Mutating a minibinder against a helix-turn-helix transcriptional regulator

The target is a helix-turn-helix transcriptional regulator, a member of a large class of DNA-binding proteins. The site considered here is mostly helical, with a patch of aromatic and aliphatic side chains bordered by polar ones. The binder is an 83-residue miniprotein that meets this surface with its second and third helices. All the complexes are computed models, and every outcome is a prediction drawn from them rather than a measurement.

Target sequence: MTEGPARNGNLLGSFIRAQRQMANLSLRELSALTEISNPYLSQIERGLSEPSARVLKSIAQALNLSAEALFAQAGLMPESPPRDDNSTETAIRTDSRLSESQKLALLAVYRSYVAAGDHRDNDGRAEP

Starting binder sequence: SPAEREARRNVRAIREIRAEVLSLMRRLERRPATRRNEIMFSFLRIVYDEISRRLSDPDGAHFSDGEVEFFRFAATQLRRAIQ

Predicted starting complex, target first:
């Protein structure tokens, strides 16, 4: 409802959620339109992940919003959750410089390493 | 200093945005409680509460240019949606 839990700490994420809901889109539908995973979109809306510029552009396009306005705020919001580590699969899937086969190969390798657990000691360290 | 003048300008802009958000909330209260109107009111309340929290910061209110742009953009989108 409109009780205190509706405030999840990131105004950008709350704005995205409100715009999606007013457009009558489920997270699954927005995921399909943007090719961003449902769990990652949920994290963005809850303020648990800060989206990259590519991810923000995709969301803005799907919701008919100005990408420039969202870019201006994303890096300047008071809460700046860890980045890139939580968005690695999305970054690979949305990279316009990669072919579809290259994306699939990178995703397969990335998921293999994450599942092995060797990479966990470096989580939160990834930077652009 | 130029930085202090910019900071005061941004606080003034934010106060104006908060006043607009409150006006929009009052307009929505006069409308039917549709799901759409409830969603808009809920986000307007989140914006109002966050601005109010930041303006009450004991270390002094401070808003970046990007924050002003975002709050203005958000209020503008909701005003258009209410019309």
């Amino acid at each position: 409802m409109t009780e205190g839990p509706a405030r999840n700490g990131n105004l950008l994420g709350s704005f995205i959620r409100a715009q999606r809901q007013m457009a009558n889109l489920s997270l699954r539908e927005l995921s399909a339109l943007t090719e961003i995973s449902n769990p990652y979109l949920s994290q963005i809306e809850r303020g648990l992940s800060e989206p990259s510029a590519r991810v923000l552009k995709s969301i803005a396009q799907a919701l008919n919003l100005s990408a420039e306005a969202l870019f201006a705020q994303a890096g300047l919001m008071p809460e700046s959750p860890p980045r890139d580590d939580n968005s690695t699969e999305t970054a690979i899937r949305t990279d316009s410089r990669l072919s579809e086969s290259q994306k699939l190969a990178l995703l397969a390798v990335y998921r293999s390493y994450v599942a092995a657990g060797d990479h966990r000691d470096n989580d939160g360290r990834a930077e652009p | 200093s130029p930085a202090e003048r910019e900071a005061r300008r941004n606080v003034r802009a934010i106060r104006e945005i908060r006043a607009e958000v409150l006006s929009l909330m009052r307009r929505l209260e006069r409308r039917p409680a549709t799901r759409r109107n409830e969603i808009m009111f809920s986000f307007l309340r989140i914006v109002y509460d966050e601005i109010s929290r930041r303006l009450s910061d004991p270390d002094g209110a401070h808003f970046s240019d990007g924050e002003v742009e975002f709050f203005r953009f958000a209020a503008t989108q909701l005003r258009r949606a209410i019309q």

At the start, binder helix 2 places Ile39 against target Ala18 and Gln21, Met40 against target Met22, and Phe43 across target Ser14, Phe15 and Ala18. From helix 3, binder Phe70, Phe73, Ala74 and Gln77 all gather on target Phe15. Each round mutates the reference, meaning the best design so far, and compares the variant with it.

Round 1 makes I46E in helix 2, a mutation predicted to strengthen binding greatly. Binder Ile46 rests against target Arg7, whereas Glu46 forms a hydrogen bond with target Ser14. Binder Leu78 also gains contact with target Phe15. A carboxylate can accept a hydrogen bond from a serine hydroxyl, which isoleucine cannot do, so the likely explanation is a better match to this polar border of the site. The I46E variant becomes the reference.

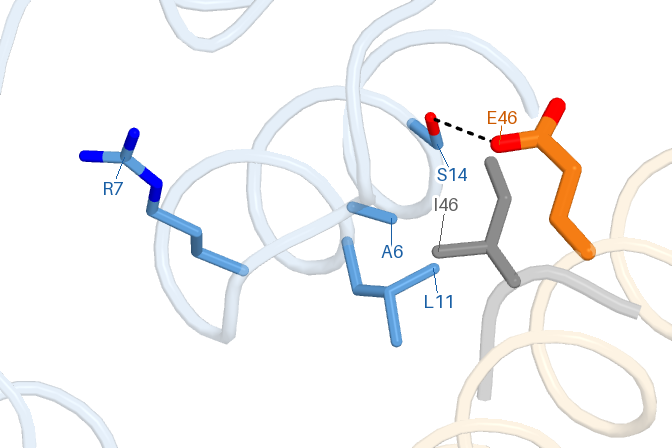
I46E is shown with target Ala6, Arg7, Leu11 and Ser14, with the old side chain in gray, the new one in orange and target residues in blue. Only one of the repeated predictions is pictured each time, with dashes for its possible hydrogen bonds; the discussion ignores those that don't recur across predictions.

Round 2 combines E46D with L78N in helix 3, and the pair is far inferior by the score. Binder Asp46, one methylene shorter than glutamate, loses the hydrogen bond and only grazes target Leu11 and Ser14. Binder Asn78 gives up the leucine's contact with target Phe15 and just brushes target Gln19 and Met22. Shorter reach and lost nonpolar packing are both plausible causes, but their shares cannot be separated. Neither mutation is kept.

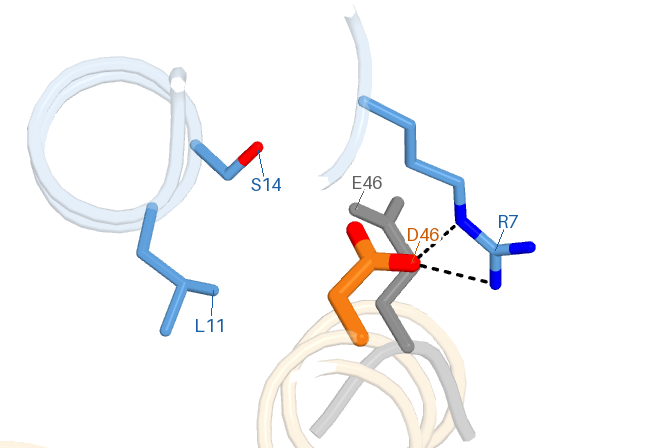
E46D is shown with target Arg7, Leu11 and Ser14.

Round 3 tries G66K in helix 3, which is predicted to be neutral. Binder Gly66 lies at the fringe of the interface, scarcely meeting target Gln73, and Lys66 makes similarly faint contact with target Ala72 and Leu76. Binder Leu78 also loses its contact with target Phe15, with no evident net cost. The reference keeps its glycine.

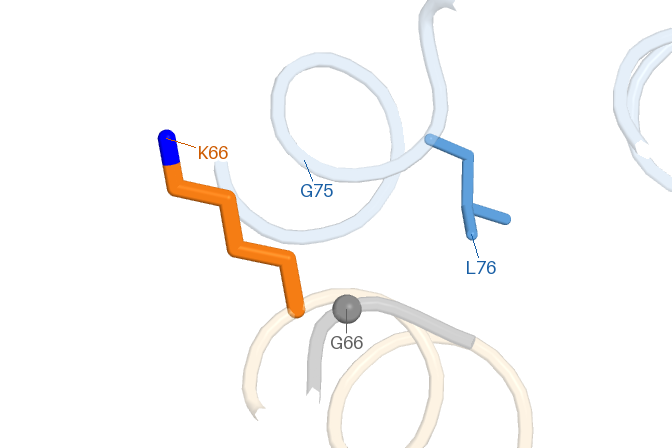
G66K appears beside target Gly75 and Leu76.

In round 4, F73R in helix 3 is expected to hurt badly. Binder Phe73 sits against target Phe15 and Ala69, but with arginine there the binder cannot be placed reliably on the target, so there are no new contacts to read. The mutation replaces an aromatic ring with a flexible, charged chain, which probably suits these nonpolar neighbors poorly. It is dropped.

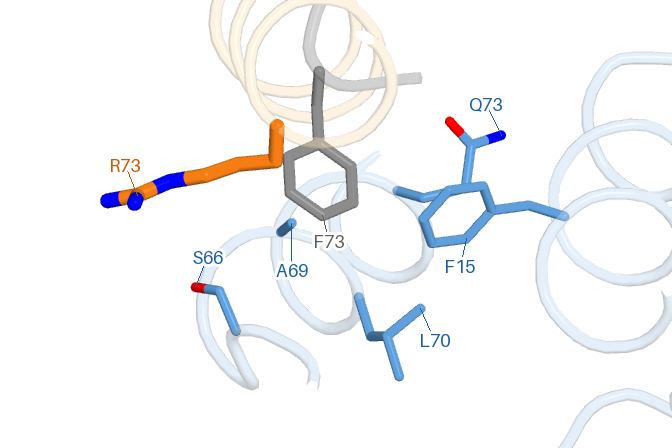
F73R is drawn among target Phe15, Ser66, Ala69, Leu70 and Gln73.

Round 5 introduces I39K in helix 2 and is predicted to destabilize the complex severely. Binder Ile39 covers target Ala18 and Gln21, while the lysine variant yields no dependable bound arrangement. A branched hydrocarbon can lie snugly over an alanine methyl group, and putting a lysine in its place may cost both that fit and some hydration of the new charge. Ile39 stays.

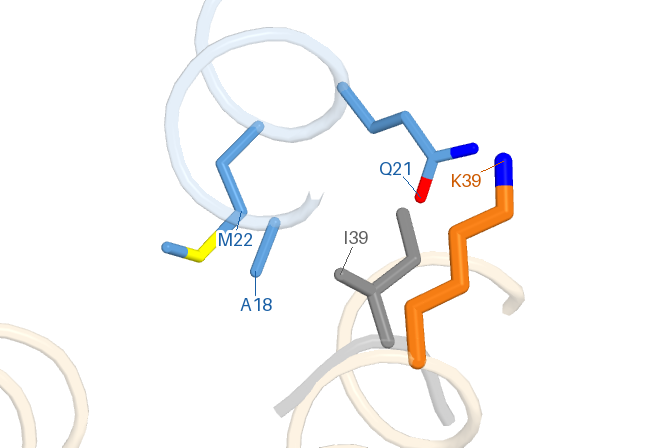
I39K is shown with target Ala18, Gln21 and Met22, with the variant superimposed on the earlier design's pose.

Round 6 pairs D59E in a loop with L78M in helix 3, and together they are predicted to be beneficial. Binder residue 59 has no lasting contact with the target as either acid. Binder Leu78 touches target Phe15, and Met78 keeps that contact while also reaching target Met22. The longer, unbranched methionine seems well suited to spanning two nonpolar partners, although neither mutation is tested alone and the gain belongs to the pair. Both join I46E in the new reference.

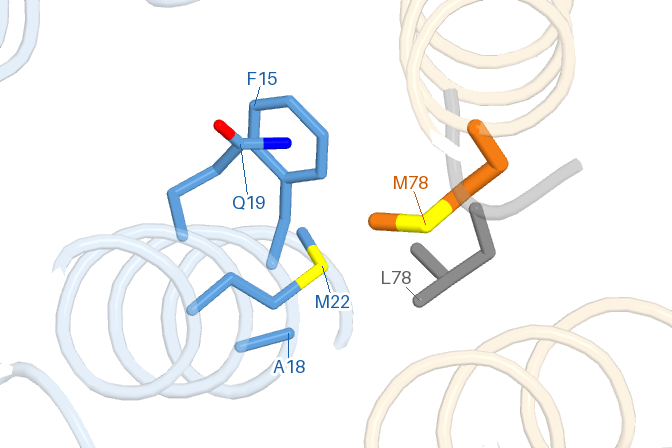
L78M is shown with target Phe15, Ala18, Gln19 and Met22.

Round 7 makes R45A in helix 2, and predicted binding weakens sharply. Binder Arg45 has no persistent partner on the target, yet the alanine variant cannot be positioned with any certainty. The contacts do not explain this result. The arginine might matter to the binder's own structure or charge balance, and it is retained.

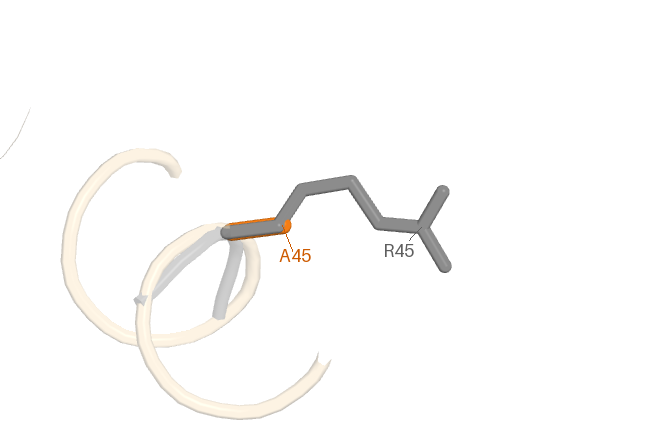
R45A is shown with the variant superimposed on the earlier design's pose and no target residue near enough to draw.

Round 8 tests E50Y in helix 2, which comes out about level with the reference by the score. Binder Glu50 leans on target Leu11. Tyr50 preserves that contact, lies against target Gly9 and forms a hydrogen bond to its backbone. An added hydrogen bond need not bring a gain, perhaps because both partners must give up bonds to water to form it. The mutation is not carried forward.

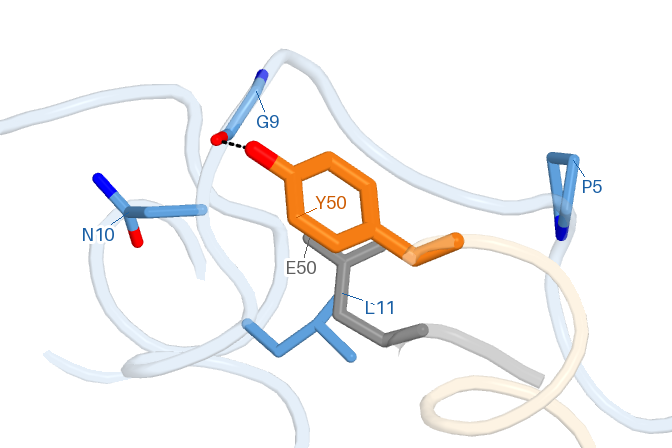
E50Y appears with target Pro5, Gly9, Asn10 and Leu11.

In round 9, F71Y in helix 3 is expected neither to help nor to hurt. Binder Phe71 and Tyr71 both rest on target Leu11. The ring they share appears to do the work, and the added hydroxyl picks up no hydrogen bond to the target. The reference keeps Phe71.

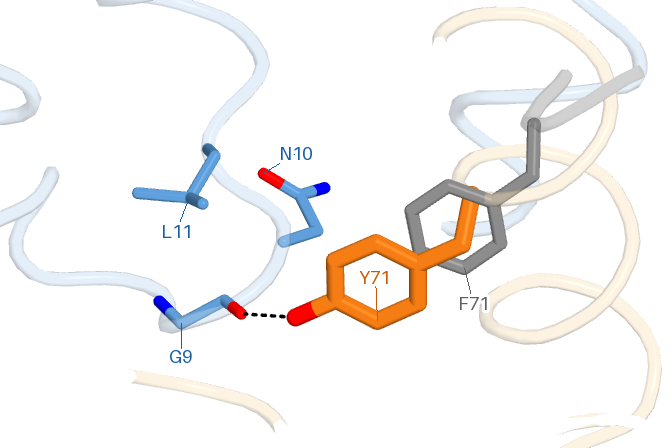
F71Y is drawn beside target Gly9, Asn10 and Leu11.

Round 10 places G60L in a loop, with essentially no change in predicted binding. Neither Gly60 nor Leu60 of the binder holds a contact with the target, so the extra hydrophobic surface presumably has nothing there to cover. The reference is unchanged.

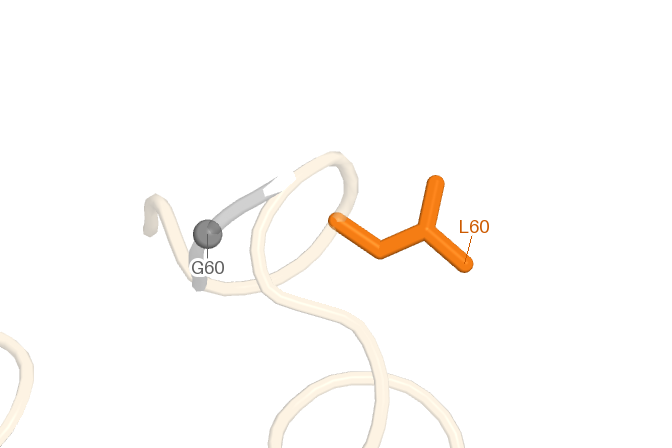
G60L is shown with the old binder superimposed on the new pose and no target residue near enough to draw.

Round 11 brings together F43Y and E50K, both in helix 2, and the combination is predicted to be deleterious. Binder Tyr43 meets target Ser14, Phe15 and Ala18, just as the phenylalanine does. Binder Lys50 retains the glutamate's contact with target Leu11 and adds a hydrogen bond to target Asn10, while binder Glu46 gains contact with target Leu11. These contacts give no clear reason for the setback. A partly buried hydroxyl at position 43 or the charge reversal at 50 could be responsible, and both mutations are discarded.

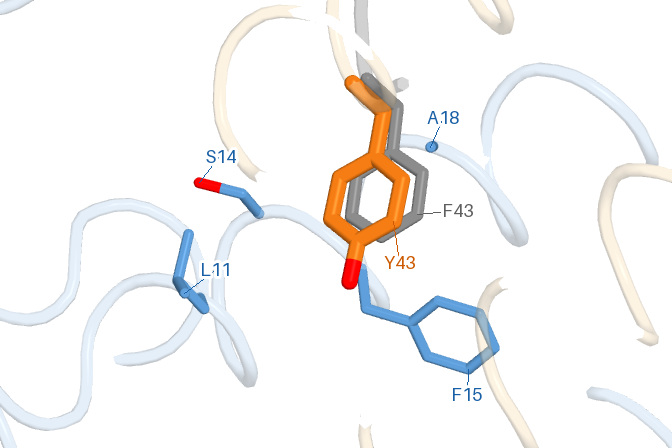
F43Y is shown with target Leu11, Ser14, Phe15 and Ala18.

Round 12 makes E67Q in helix 3, and the prediction is neutral. Binder Glu67 and Gln67 each only skim target Gln73. Exchanging an acid for its amide removes the charge while largely preserving the shape, so the charge at this peripheral position appears to matter little. Glu67 remains.

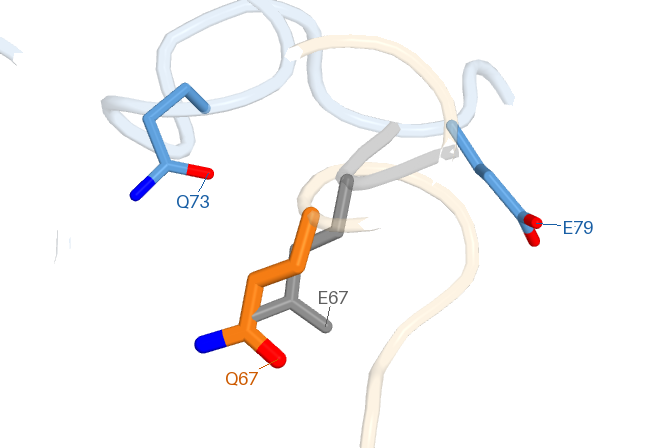
E67Q appears with target Gln73 and Glu79.

Round 13 tries F73Y in helix 3, which is predicted to stabilize the complex. In the current reference, binder Phe73 contacts target Phe15, Leu65, Ser66 and Ala69. Tyr73 no longer rests on target Leu65, but it keeps the other contacts and forms a hydrogen bond to the backbone of target Ser66. The same chemical change is neutral at binder position 71. The difference is probably that here the hydroxyl finds a partner while the ring stays on its nonpolar neighbors. F73Y enters the reference alongside I46E, D59E and L78M.

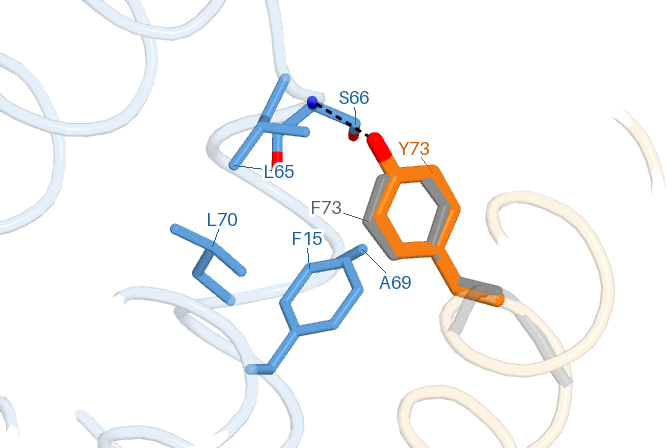
F73Y is drawn among target Phe15, Leu65, Ser66, Ala69 and Leu70.

In round 14, F43R in helix 2 is predicted to weaken binding greatly. Binder Phe43 lies across target Ser14, Phe15 and Ala18, and the arginine variant gives no trustworthy model of the bound state. As with arginine at position 73, the likely trouble is the loss of a ring and the arrival of a charge beside target Phe15. Phe43 is kept.

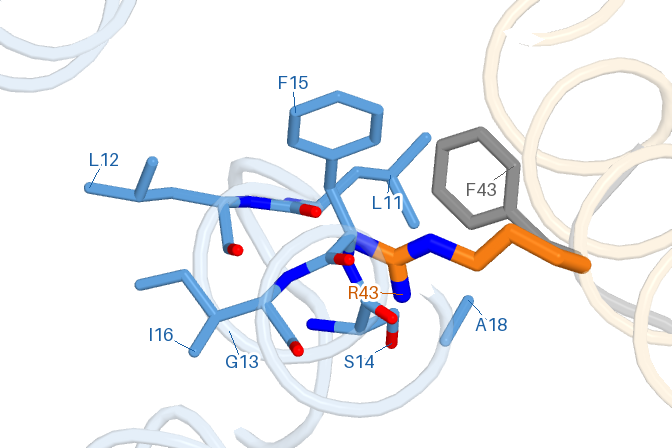
F43R is shown with target residues including Leu11, Ser14, Phe15 and Ala18, with the variant superimposed on the earlier design's pose.

Round 15 introduces Y73V in helix 3, and by the score the variant is far inferior. Binder Val73 retains only the contact with target Ala69, losing the tyrosine's packing against target Phe15 and Ser66 along with its hydrogen bond. Valine is nonpolar but short, and arginine is long but charged. Taken together, the variants suggest that this position needs the reach and flat, uncharged face of an aromatic ring. Tyr73 stays.

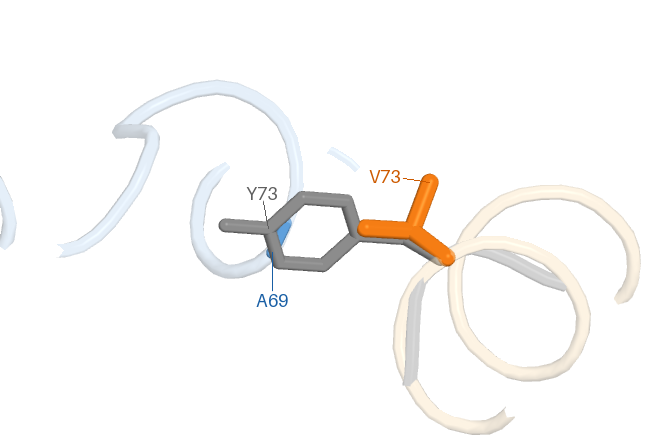
Y73V is shown with target Ala69, with the old binder superimposed on the new pose.

Round 16 combines R27I in helix 1 with S56G in helix 2, and the pair is expected to make little difference. Neither binder position engages the target consistently before or after mutation, which fits the outcome. Neither mutation is adopted.

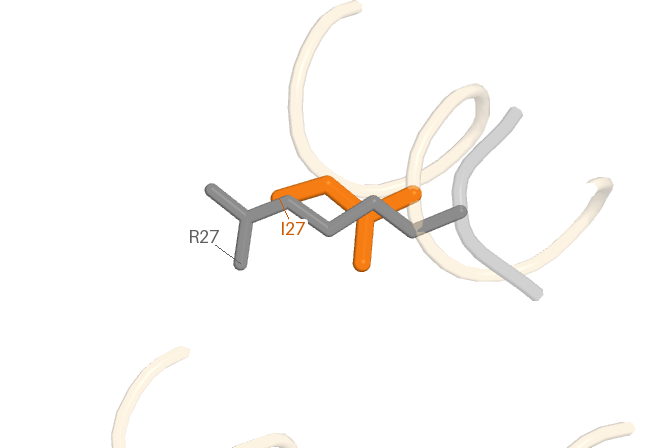
R27I is shown with no target residue near enough to draw.

The best design overall is the reference from round 13, carrying I46E, D59E, F73Y and L78M. It is far superior to the starting binder by the score, and its interface is modeled with confidence.

Final binder sequence: SPAEREARRNVRAIREIRAEVLSLMRRLERRPATRRNEIMFSFLREVYDEISRRLSDPEGAHFSDGEVEFFRYAATQMRRAIQ

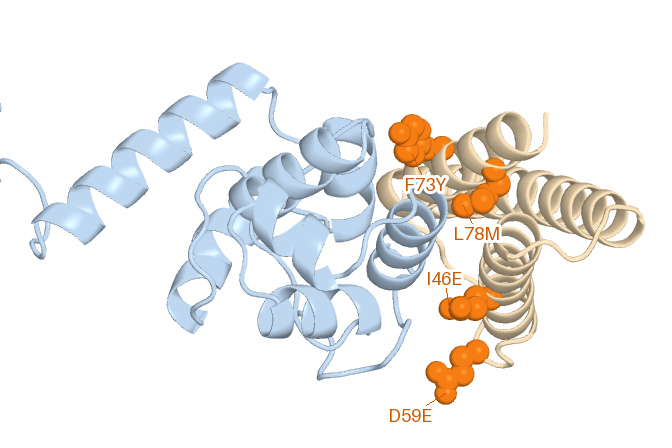
The whole final complex is shown with the target in pale blue, the binder in pale orange and the side chains that differ from the start as orange spheres.

Against this target, the predictions favor a largely nonpolar cluster around target Phe15, supplied by binder Phe43, Phe70, Tyr73, Ala74, Gln77 and Met78. Phenylalanine is the preferred residue among those tried at binder position 43. Position 73 does best with an aromatic ring, especially a tyrosine whose hydroxyl can reach the backbone of target Ser66. On one side of the cluster, hydrophobic binder Ile39 covers target Ala18 and joins binder Met40 and Met78 on target Met22, although the evidence for Met78 comes paired with D59E. On the other, binder Phe70, Phe71 and Glu50 lie against target Leu11, with tyrosine tolerated at 50 or 71. At the polar border, the favored residue at binder position 46 is a glutamate, long enough to hydrogen-bond with target Ser14.

The predictions argue against positive charges at binder positions 39, 43 and 73, a small side chain at 73, and the pairs E46D with L78N and F43Y with E50K. They also favor keeping binder Arg45, even though it has no evident partner on the target. The other mutations tried at the fringe or away from the interface offer no gain that can be credited to them, so the favored course is to preserve the nonpolar core and add polar groups where they can reach a partner right beside it.